# Reading a nanobody interface with an EthD domain protein

The starting design is a nanobody that places all three of its CDR loops against a bacterial EthD domain-containing protein.

Target sequence: MFTIRATYIPKDDMYFDKEYYVTHHLPLAKKLLSGHVNYIKLYAEFGTRVMMSENEFRSPGVFVLLVNSKTDVDDFNAFRTSDDVKPLRDDIKNYTNCVPEWTVAEVVM

Starting nanobody: EVQLQASGGGLVQAGGSLRLSCAASRSIFYFSRQGWYRQAPGKQRELVASISGLGKTKYPDSVKGRFAISRDNAENTVYLQMNSLKPEDTAVYYCNTPFGPGRTFWGQGTQVTVSS

Predicted complex (target, then binder):
């Protein structure tokens, strides 16, 4: 299994609209990923920070996709490079001016 | 739609203190910049405090050491603690947040009057 993560990188002049993300962007992502990528779980995390240090803020928002195999990771990368991702990409400015860093990791459960 | 509500203004004697509050109608202060501004009659609106999404604060020299901005993200509220108030601090105080592409939301003002 693999996690695919978009980690939004914080900056001094940032904005991140959690309410818009939860009510509009996540539903849009679920809709557009349907039929392109098989995933086990899709979720978001908000306000990531160092556990014992409140001032060591890491990210305003993280998108997480849990998938079964490397083939599912490849399908996601194909979706991201296709024209079909455009509505998601165009919606980013409506909730943030942060740039996401995309990562993948192997998961053992 | 975002609505900001500034409150806590009033009449105070010189040397006194006030705390202003700016409450948002929804969860927008989580990771964004907020500012407090003031406008005296016949003057331009000026920044008196800002807090960045990372919590970095800025103050002009006219209020530095007397004013403190803080944020309570759980309550969707930004505060301005104003100490050692002077008659020159008499103005209408506004809060704002830049939030989205080319968008800045402003609260209605709250009057602060400092008597000598």
């Amino acid at each position: 299994m693999f996690t695919i993560r978009a980690t939004y990188i914080p900056k001094d002049d940032m904005y991140f609209d959690k309410e818009y993300y939860v009510t509009h962007h996540l539903p849009l992502a679920k809709k557009l990923l349907s039929g392109h990528v098989n995933y086990i779980k899709l979720y978001a995390e908000f306000g990531t920070r160092v556990m014992m240090s409140e001032n060591e803020f890491r990210s305003p928002g993280v998108f997480v996709l849990l998938v079964n195999s490397k083939t599912d990771v490849d399908d996601f990368n194909a979706f991201r490079t296709s024209d079909d991702v455009k509505p998601l990409r165009d919606d980013i400015k409506n909730y943030t001016n942060c740039v996401p860093e995309w990562t993948v990791a192997e998961v053992v459960m | 739609e975002v609505q900001l509500q500034a409150s806590g203004g009033g009449l105070v004697q010189a040397g006194g203190s006030l705390r202003l509050s700016c409450a948002a109608s929804r969860s927008i202060f989580y990771f964004s910049r907020q500012g407090w501004y003031r406008q005296a009659p016949g003057k331009q609106r000026e920044l008196v405090a800002s807090i960045s999404g990372l919590g970095k604060t800025k103050y002009p020299d006219s209020v530095k050491g007397r004013f403190a901005i803080s944020r309570d993200n759980a309550e969707n509220t930004v505060y301005l603690q104003m100490n050692s108030l002077k008659p020159e601090d008499t103005a209408v105080y506004y809060c704002n947040t830049p939030f989205g592409p080319g968008r800045t939301f402003w609260g209605q003002g709250t009057q602060v009057t400092v008597s000598s």

Numbering runs sequentially along each chain, without an antibody scheme. In CDR1, R26 forms salt bridges with target D17 and E19, Y30 rests on target F46, and F31 lies against target M14, G47, F57 and P60. In CDR2, S52 and G53 meet target D12, while L54 covers target P10, K11, D12 and M14. In CDR3, F99 lies along target Y15, F16 and D17, and P101 touches target K93.

All structures and binding effects here are computed, so however plausible they seem, they are not measurements. The starting design is the initial running best.

## S32Y

Q: What happens when CDR1 serine 32 becomes tyrosine?

A: The swap is predicted to destabilize the complex. S32 only grazes target M14 and Y15, and the variant has no reliable pose. A large ring may not fit so close to this target loop. The running best stands.

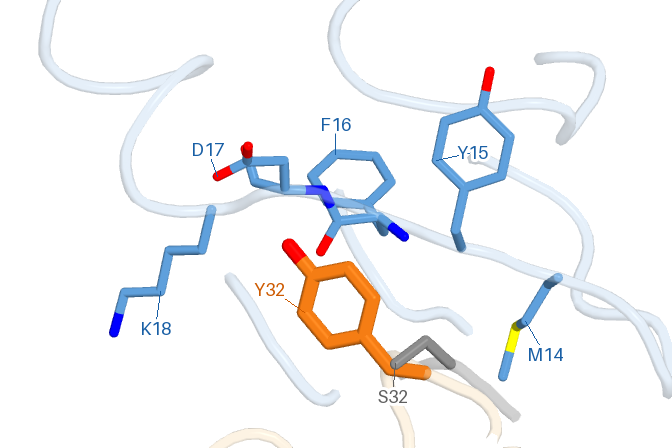
S32Y beside target M14 through K18, with the old side chain gray, the new one orange and target residues blue. In every panel, a dashed line is a polar contact in that particular model; the text counts only contacts that most of the models share.

## F31T

Q: How does F31T fare in CDR1?

A: It is inferior by the score and is dropped. F31 packs against target M14, G47, F57 and P60, whereas the variant cannot be placed with confidence. Small, polar threonine probably covers too little of this nonpolar patch.

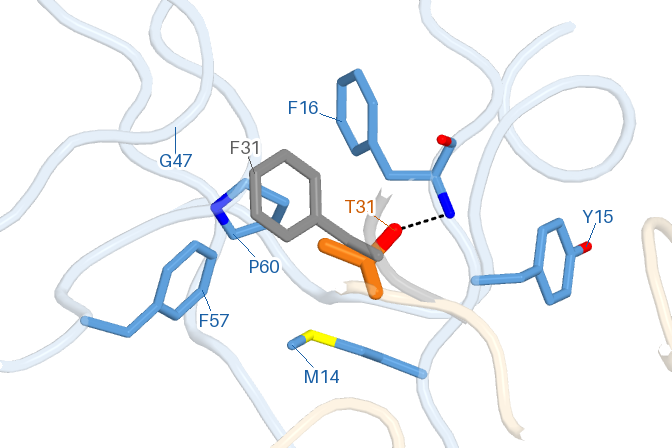
F31T with target M14, G47, F57 and P60.

## S32K

Q: What does lysine do at position 32?

A: S32K is predicted to be damaging and is not kept. The serine's light touch on target M14 and Y15 gives way to an uncertain pose. Lysine and tyrosine differ in chemistry but both outsize serine, which suggests limited room.

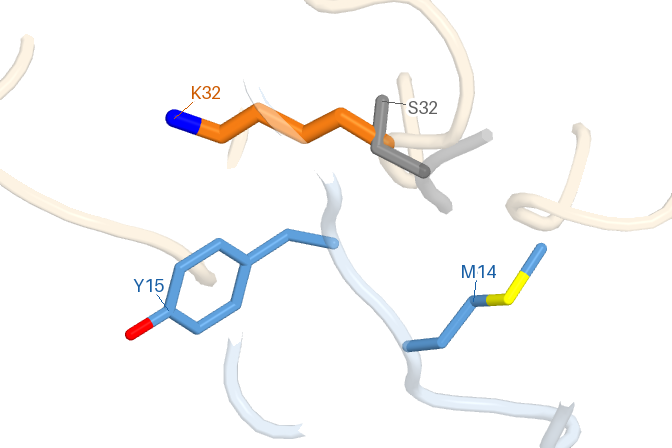
S32K with target M14 and Y15.

## G100F

Q: What follows from G100F in CDR3?

A: The variant is predicted to destabilize the complex, so the glycine stays. G100 brushes target Y15 and K93, and no dependable pose emerges with phenylalanine. The ring may crowd these neighbours or distort the CDR3 loop.

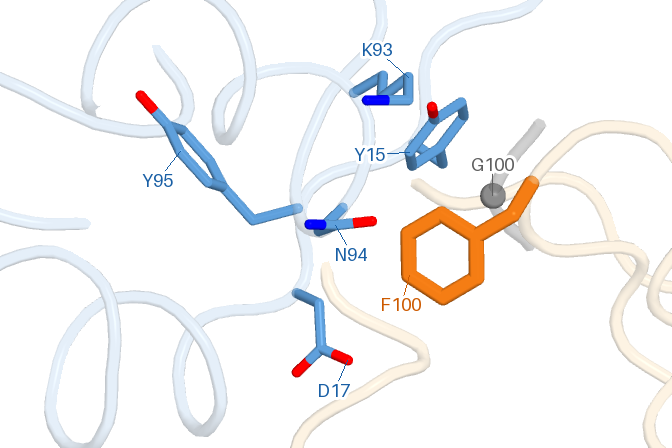
G100F with target Y15, D17, K93, N94 and Y95.

## Y30F/P101L

Q: How do Y30F in CDR1 and P101L in CDR3 work together?

A: The pair is inferior by the score and is set aside. Y30 rests on target F46 and P101 on target K93, but the variant's placement is uncertain. One swap removes a hydroxyl and the other loosens the backbone, and either could be responsible.

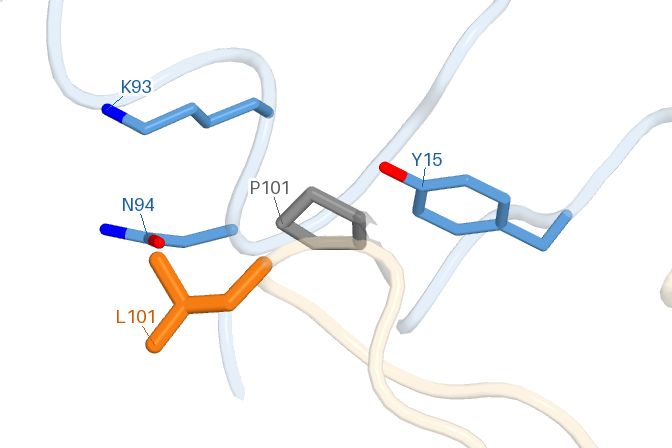
P101L with target Y15, K93 and N94.

## F31I

Q: What is the effect of isoleucine at position 31?

A: F31I is predicted to be damaging, and F31 remains. The phenylalanine's fit against target M14, G47, F57 and P60 has no trustworthy counterpart in the variant. Since isoleucine is also hydrophobic, the patch seems to need the reach or flat face of a ring.

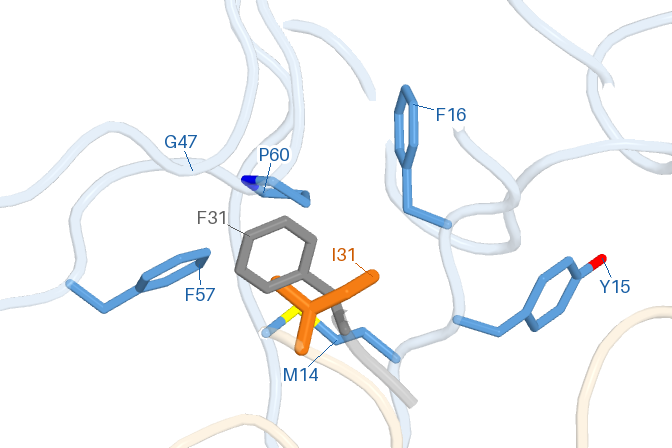
F31I with target M14, G47, F57 and P60.

## Y30E/P98A/F99H/P101Y

Q: What comes of combining Y30E in CDR1 with P98A, F99H and P101Y in CDR3?

A: Together they are predicted to stabilize the complex, and the variant becomes the running best. H99 trades the phenylalanine's broad packing for a hydrogen bond and packing with target D17, a natural partner for a polar ring. Y101 still leans on target K93 and adds a backbone hydrogen bond to it. E30 leaves target F46 and skims F16, while A98 just reaches target Y15.

Elsewhere, binder F31 shifts from target M14 to F46, binder S32 hydrogen-bonds to the target F16 backbone, and binder L54 reaches target F57. Binder G53 loses its backbone bond to target D12. No single swap can take the credit.

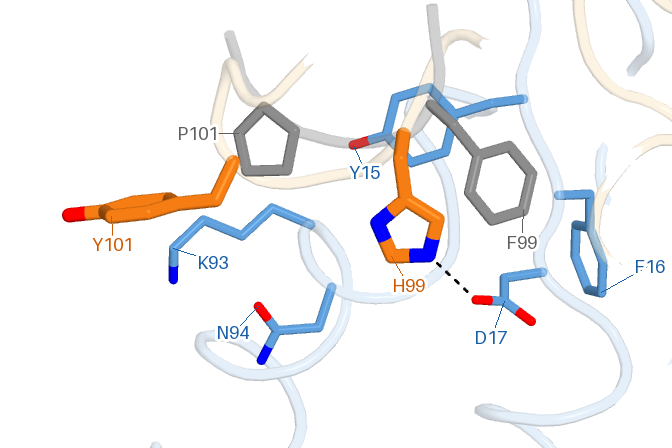
F99H and P101Y with target Y15, F16, D17, K93 and N94.

## A98P

Q: What if CDR3 position 98 returns to proline?

A: A98P is predicted to be tolerated, with little change, and the running best keeps A98. Either residue only brushes target Y15. Binder F31 loses packing on target F16, and binder L54 on target K11, at no evident cost. Alanine therefore seems inessential to the preceding gain.

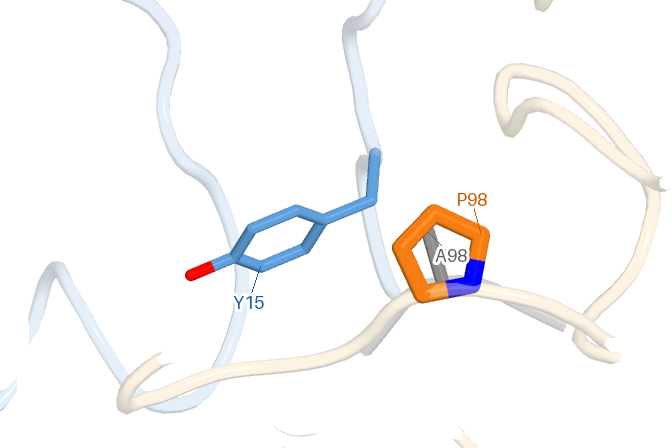
A98P with target Y15.

## G100S

Q: How does serine fare at position 100?

A: By the score, G100S is about level with the running best, and it is not adopted. Serine keeps the faint contact with target Y15 and K93 and extends it to N94, while binder L54 slips off target K11 and D12. The position apparently has room for a small side chain but gains nothing from this one.

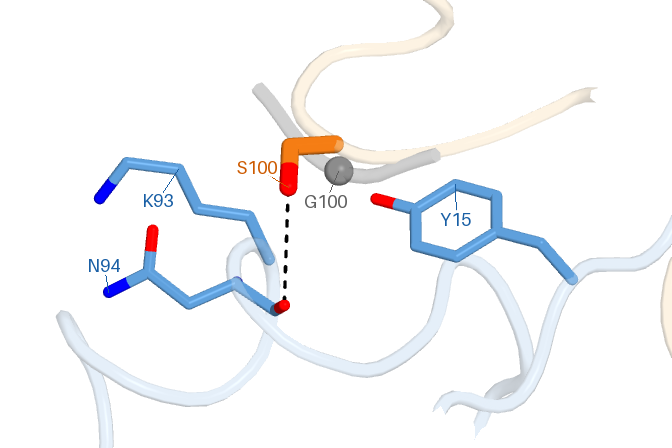
G100S with target Y15, K93 and N94.

## F31N/H99R

Q: What results from F31N in CDR1 together with H99R in CDR3?

A: The pair is predicted to be severely damaging and is discarded. In the running best, F31 packs on target F16, F46, G47, F57 and P60 and bonds to F16 backbone to backbone, while H99 hydrogen-bonds to target D17. The variant has no credible pose. Losing the ring fits the earlier results at position 31, but arginine's share is unknown.

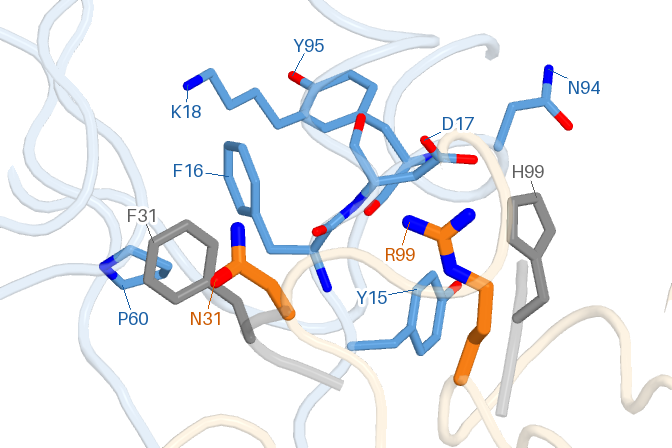
F31N and H99R, with the variant laid onto the earlier design's pose, near target Y15, F16, D17, K18 and P60.

## R26F

Q: What happens when CDR1 arginine 26 becomes phenylalanine?

A: R26F is predicted to destabilize the complex greatly, so R26 stays. The arginine forms a salt bridge with target D17 and lies against E19, and without it the pose is unresolved. An uncharged ring is probably a poor partner for this acidic spot.

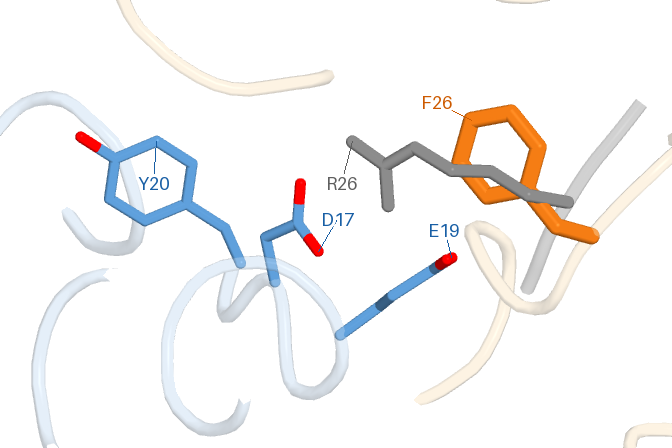
R26F with target D17, E19 and Y20.

## R33K

Q: How does R33K in CDR1 compare?

A: It is superior by the score and becomes the running best. Both residues make the same backbone hydrogen bond with target M14, and both carry a positive charge. Binder F31 loses packing on target F16, and binder L54 on target K11 and D12. These contacts do not explain the gain.

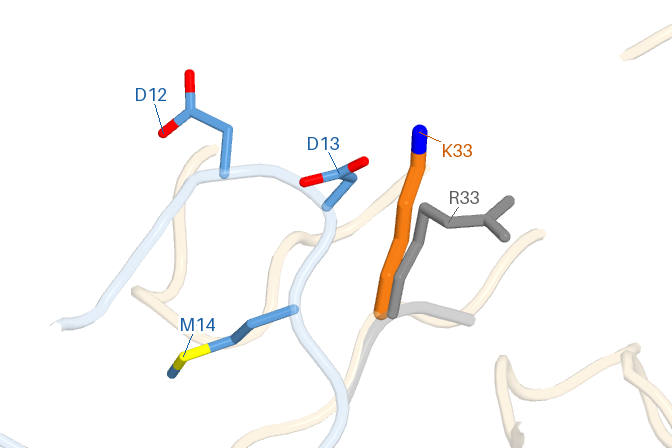
R33K with target D12, D13 and M14.

## S27Y/S32I

Q: What do S27Y and S32I do to CDR1?

A: The variant is far inferior by the score and is dropped. S27 hydrogen-bonds through its backbone to target E19, and S32 packs on target Y15 and bonds to the F16 backbone. The new pose is unreliable. Isoleucine lacks serine's hydroxyl and adds bulk, echoing the other swaps at 32, though Y27 may contribute too.

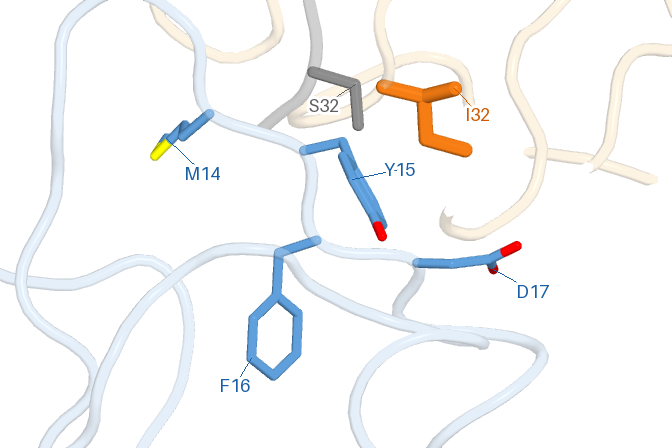
S32I with target M14, Y15, F16 and D17.

## I28L

Q: What is the effect of I28L in CDR1?

A: This swap is predicted to be damaging, and I28 is retained. Both isomers make only glancing contact with target D17, so the interface offers no explanation. Isoleucine's branching may help shape the loop.

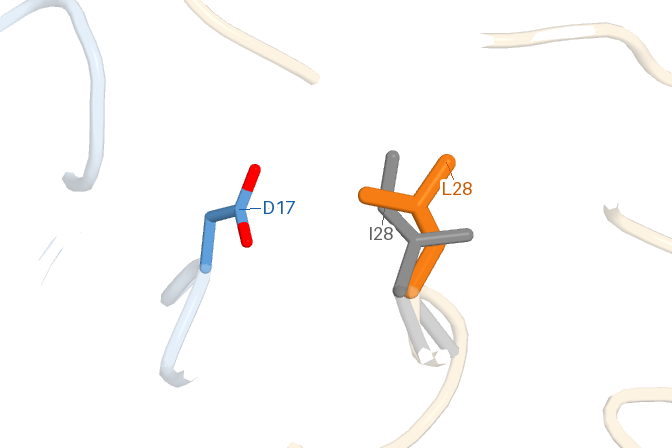
I28L with target D17.

## S27G/E30D/S52N/Y101L

Q: How do S27G and E30D in CDR1, S52N in CDR2 and Y101L in CDR3 fare together?

A: The set is predicted to destabilize the complex and is not carried forward. G27 loses the serine's backbone bond to target E19, and D30, like E30, hardly meets the target. N52 adds a hydrogen bond to the target D12 backbone, and L101 packs on target K93, which Y101 only grazes in the running best.

Binder R26 gains a salt bridge with target E19 and binder F31 regains target F16, but binder K33 loses its backbone bond to target M14. The lost backbone bonds may outweigh the additions, although no swap can be singled out.

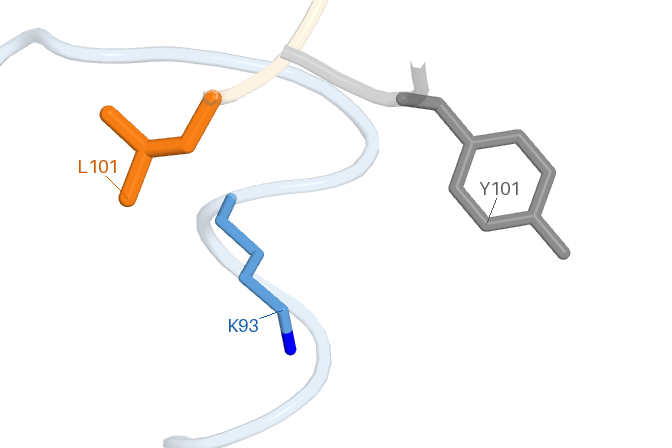
Y101L with target K93, the old binder laid onto the new pose.

## S27N/A98P

Q: What follows from pairing S27N in CDR1 with A98P in CDR3?

A: The pair is predicted to be advantageous and becomes the running best. N27 gives up the backbone bond to target E19, touching it and D17 only lightly, while P98 now packs on target Y15. Binder R26 gains a salt bridge with target E19, and binder Y101 and G102 form backbone hydrogen bonds to target K93 and Y15, respectively.

Proline may brace CDR3, but on its own it makes little difference in an earlier background. The gain could come from N27, the combination or the changed background.

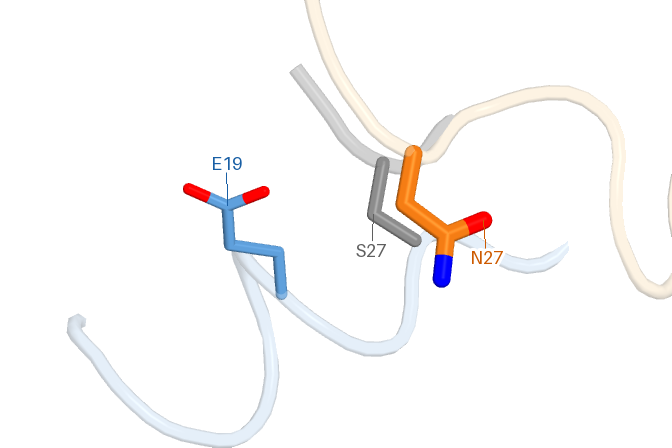
S27N with target E19.

## L54F

Q: What does L54F do in CDR2?

A: The swap is predicted to stabilize the complex, and the variant becomes the running best. L54 packs on target P10 and F57, whereas F54 spreads over target K11, D12, M14 and F57. The broader ring probably covers this partly nonpolar surface more fully. Binder K58 gains a salt bridge with target D12, while binder S52 leaves D12 and binder R26 loses its bridge to target E19.

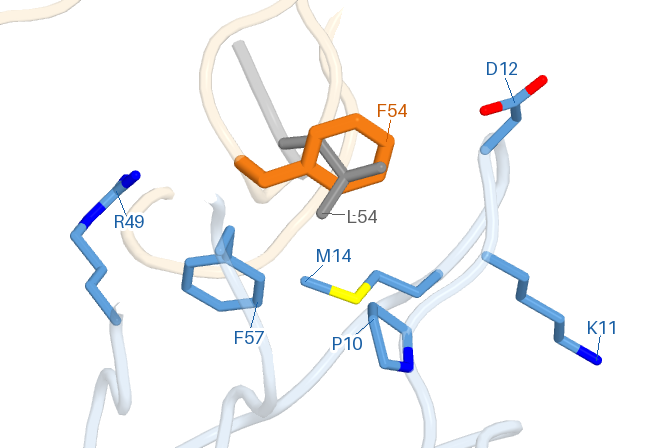
L54F with target P10, K11, D12, M14, R49 and F57.

## The resulting design

The best design overall carries S27N/Y30E/R33K/L54F/F99H/P101Y, with proline restored at 98. It is far superior to the start by the score, and its interface is predicted with confidence.

Final nanobody: EVQLQASGGGLVQAGGSLRLSCAASRNIFEFSKQGWYRQAPGKQRELVASISGFGKTKYPDSVKGRFAISRDNAENTVYLQMNSLKPEDTAVYYCNTPHGYGRTFWGQGTQVTVSS

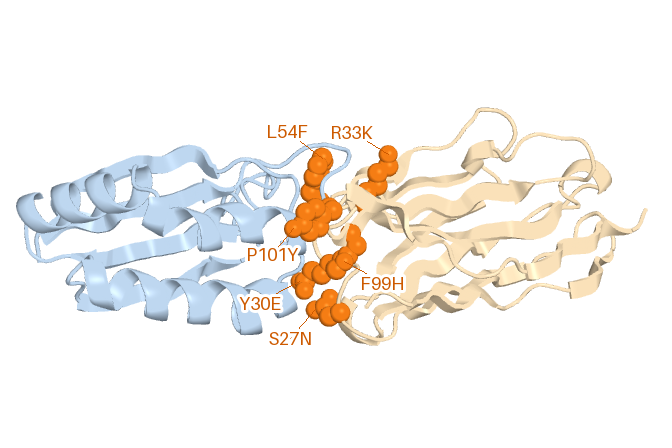
The whole final complex, with the target pale blue, the binder pale orange and side chains that differ from the start as orange spheres.

## What this target wants from a binder

The predictions favor a binder that follows the target loop from K11 to D17, with backbone hydrogen bonds from binder F31 to target F16 and from binder K33 to target M14. Aromatic rings suit the adjoining surface: binder F31 on target F46, G47, F57 and P60, and binder F54 against target M14 and F57.

The target's acidic residues are best met by positive or hydrogen-bonding side chains, with binder R26 and H99 at D17 and binder K58 at D12. A small, polar residue is favored at binder position 32, where serine bonds to the target F16 backbone. In CDR3, P98, Y101 and G102 gather around target Y15, and Y101 also holds target K93, though the case for H99 and Y101 rests on combined swaps.

The predictions argue against bulk at binder positions 32 and 100, giving up the ring at 31, trading the charge at 26 for a nonpolar ring, and assuming that a swap as mild as I28L is harmless.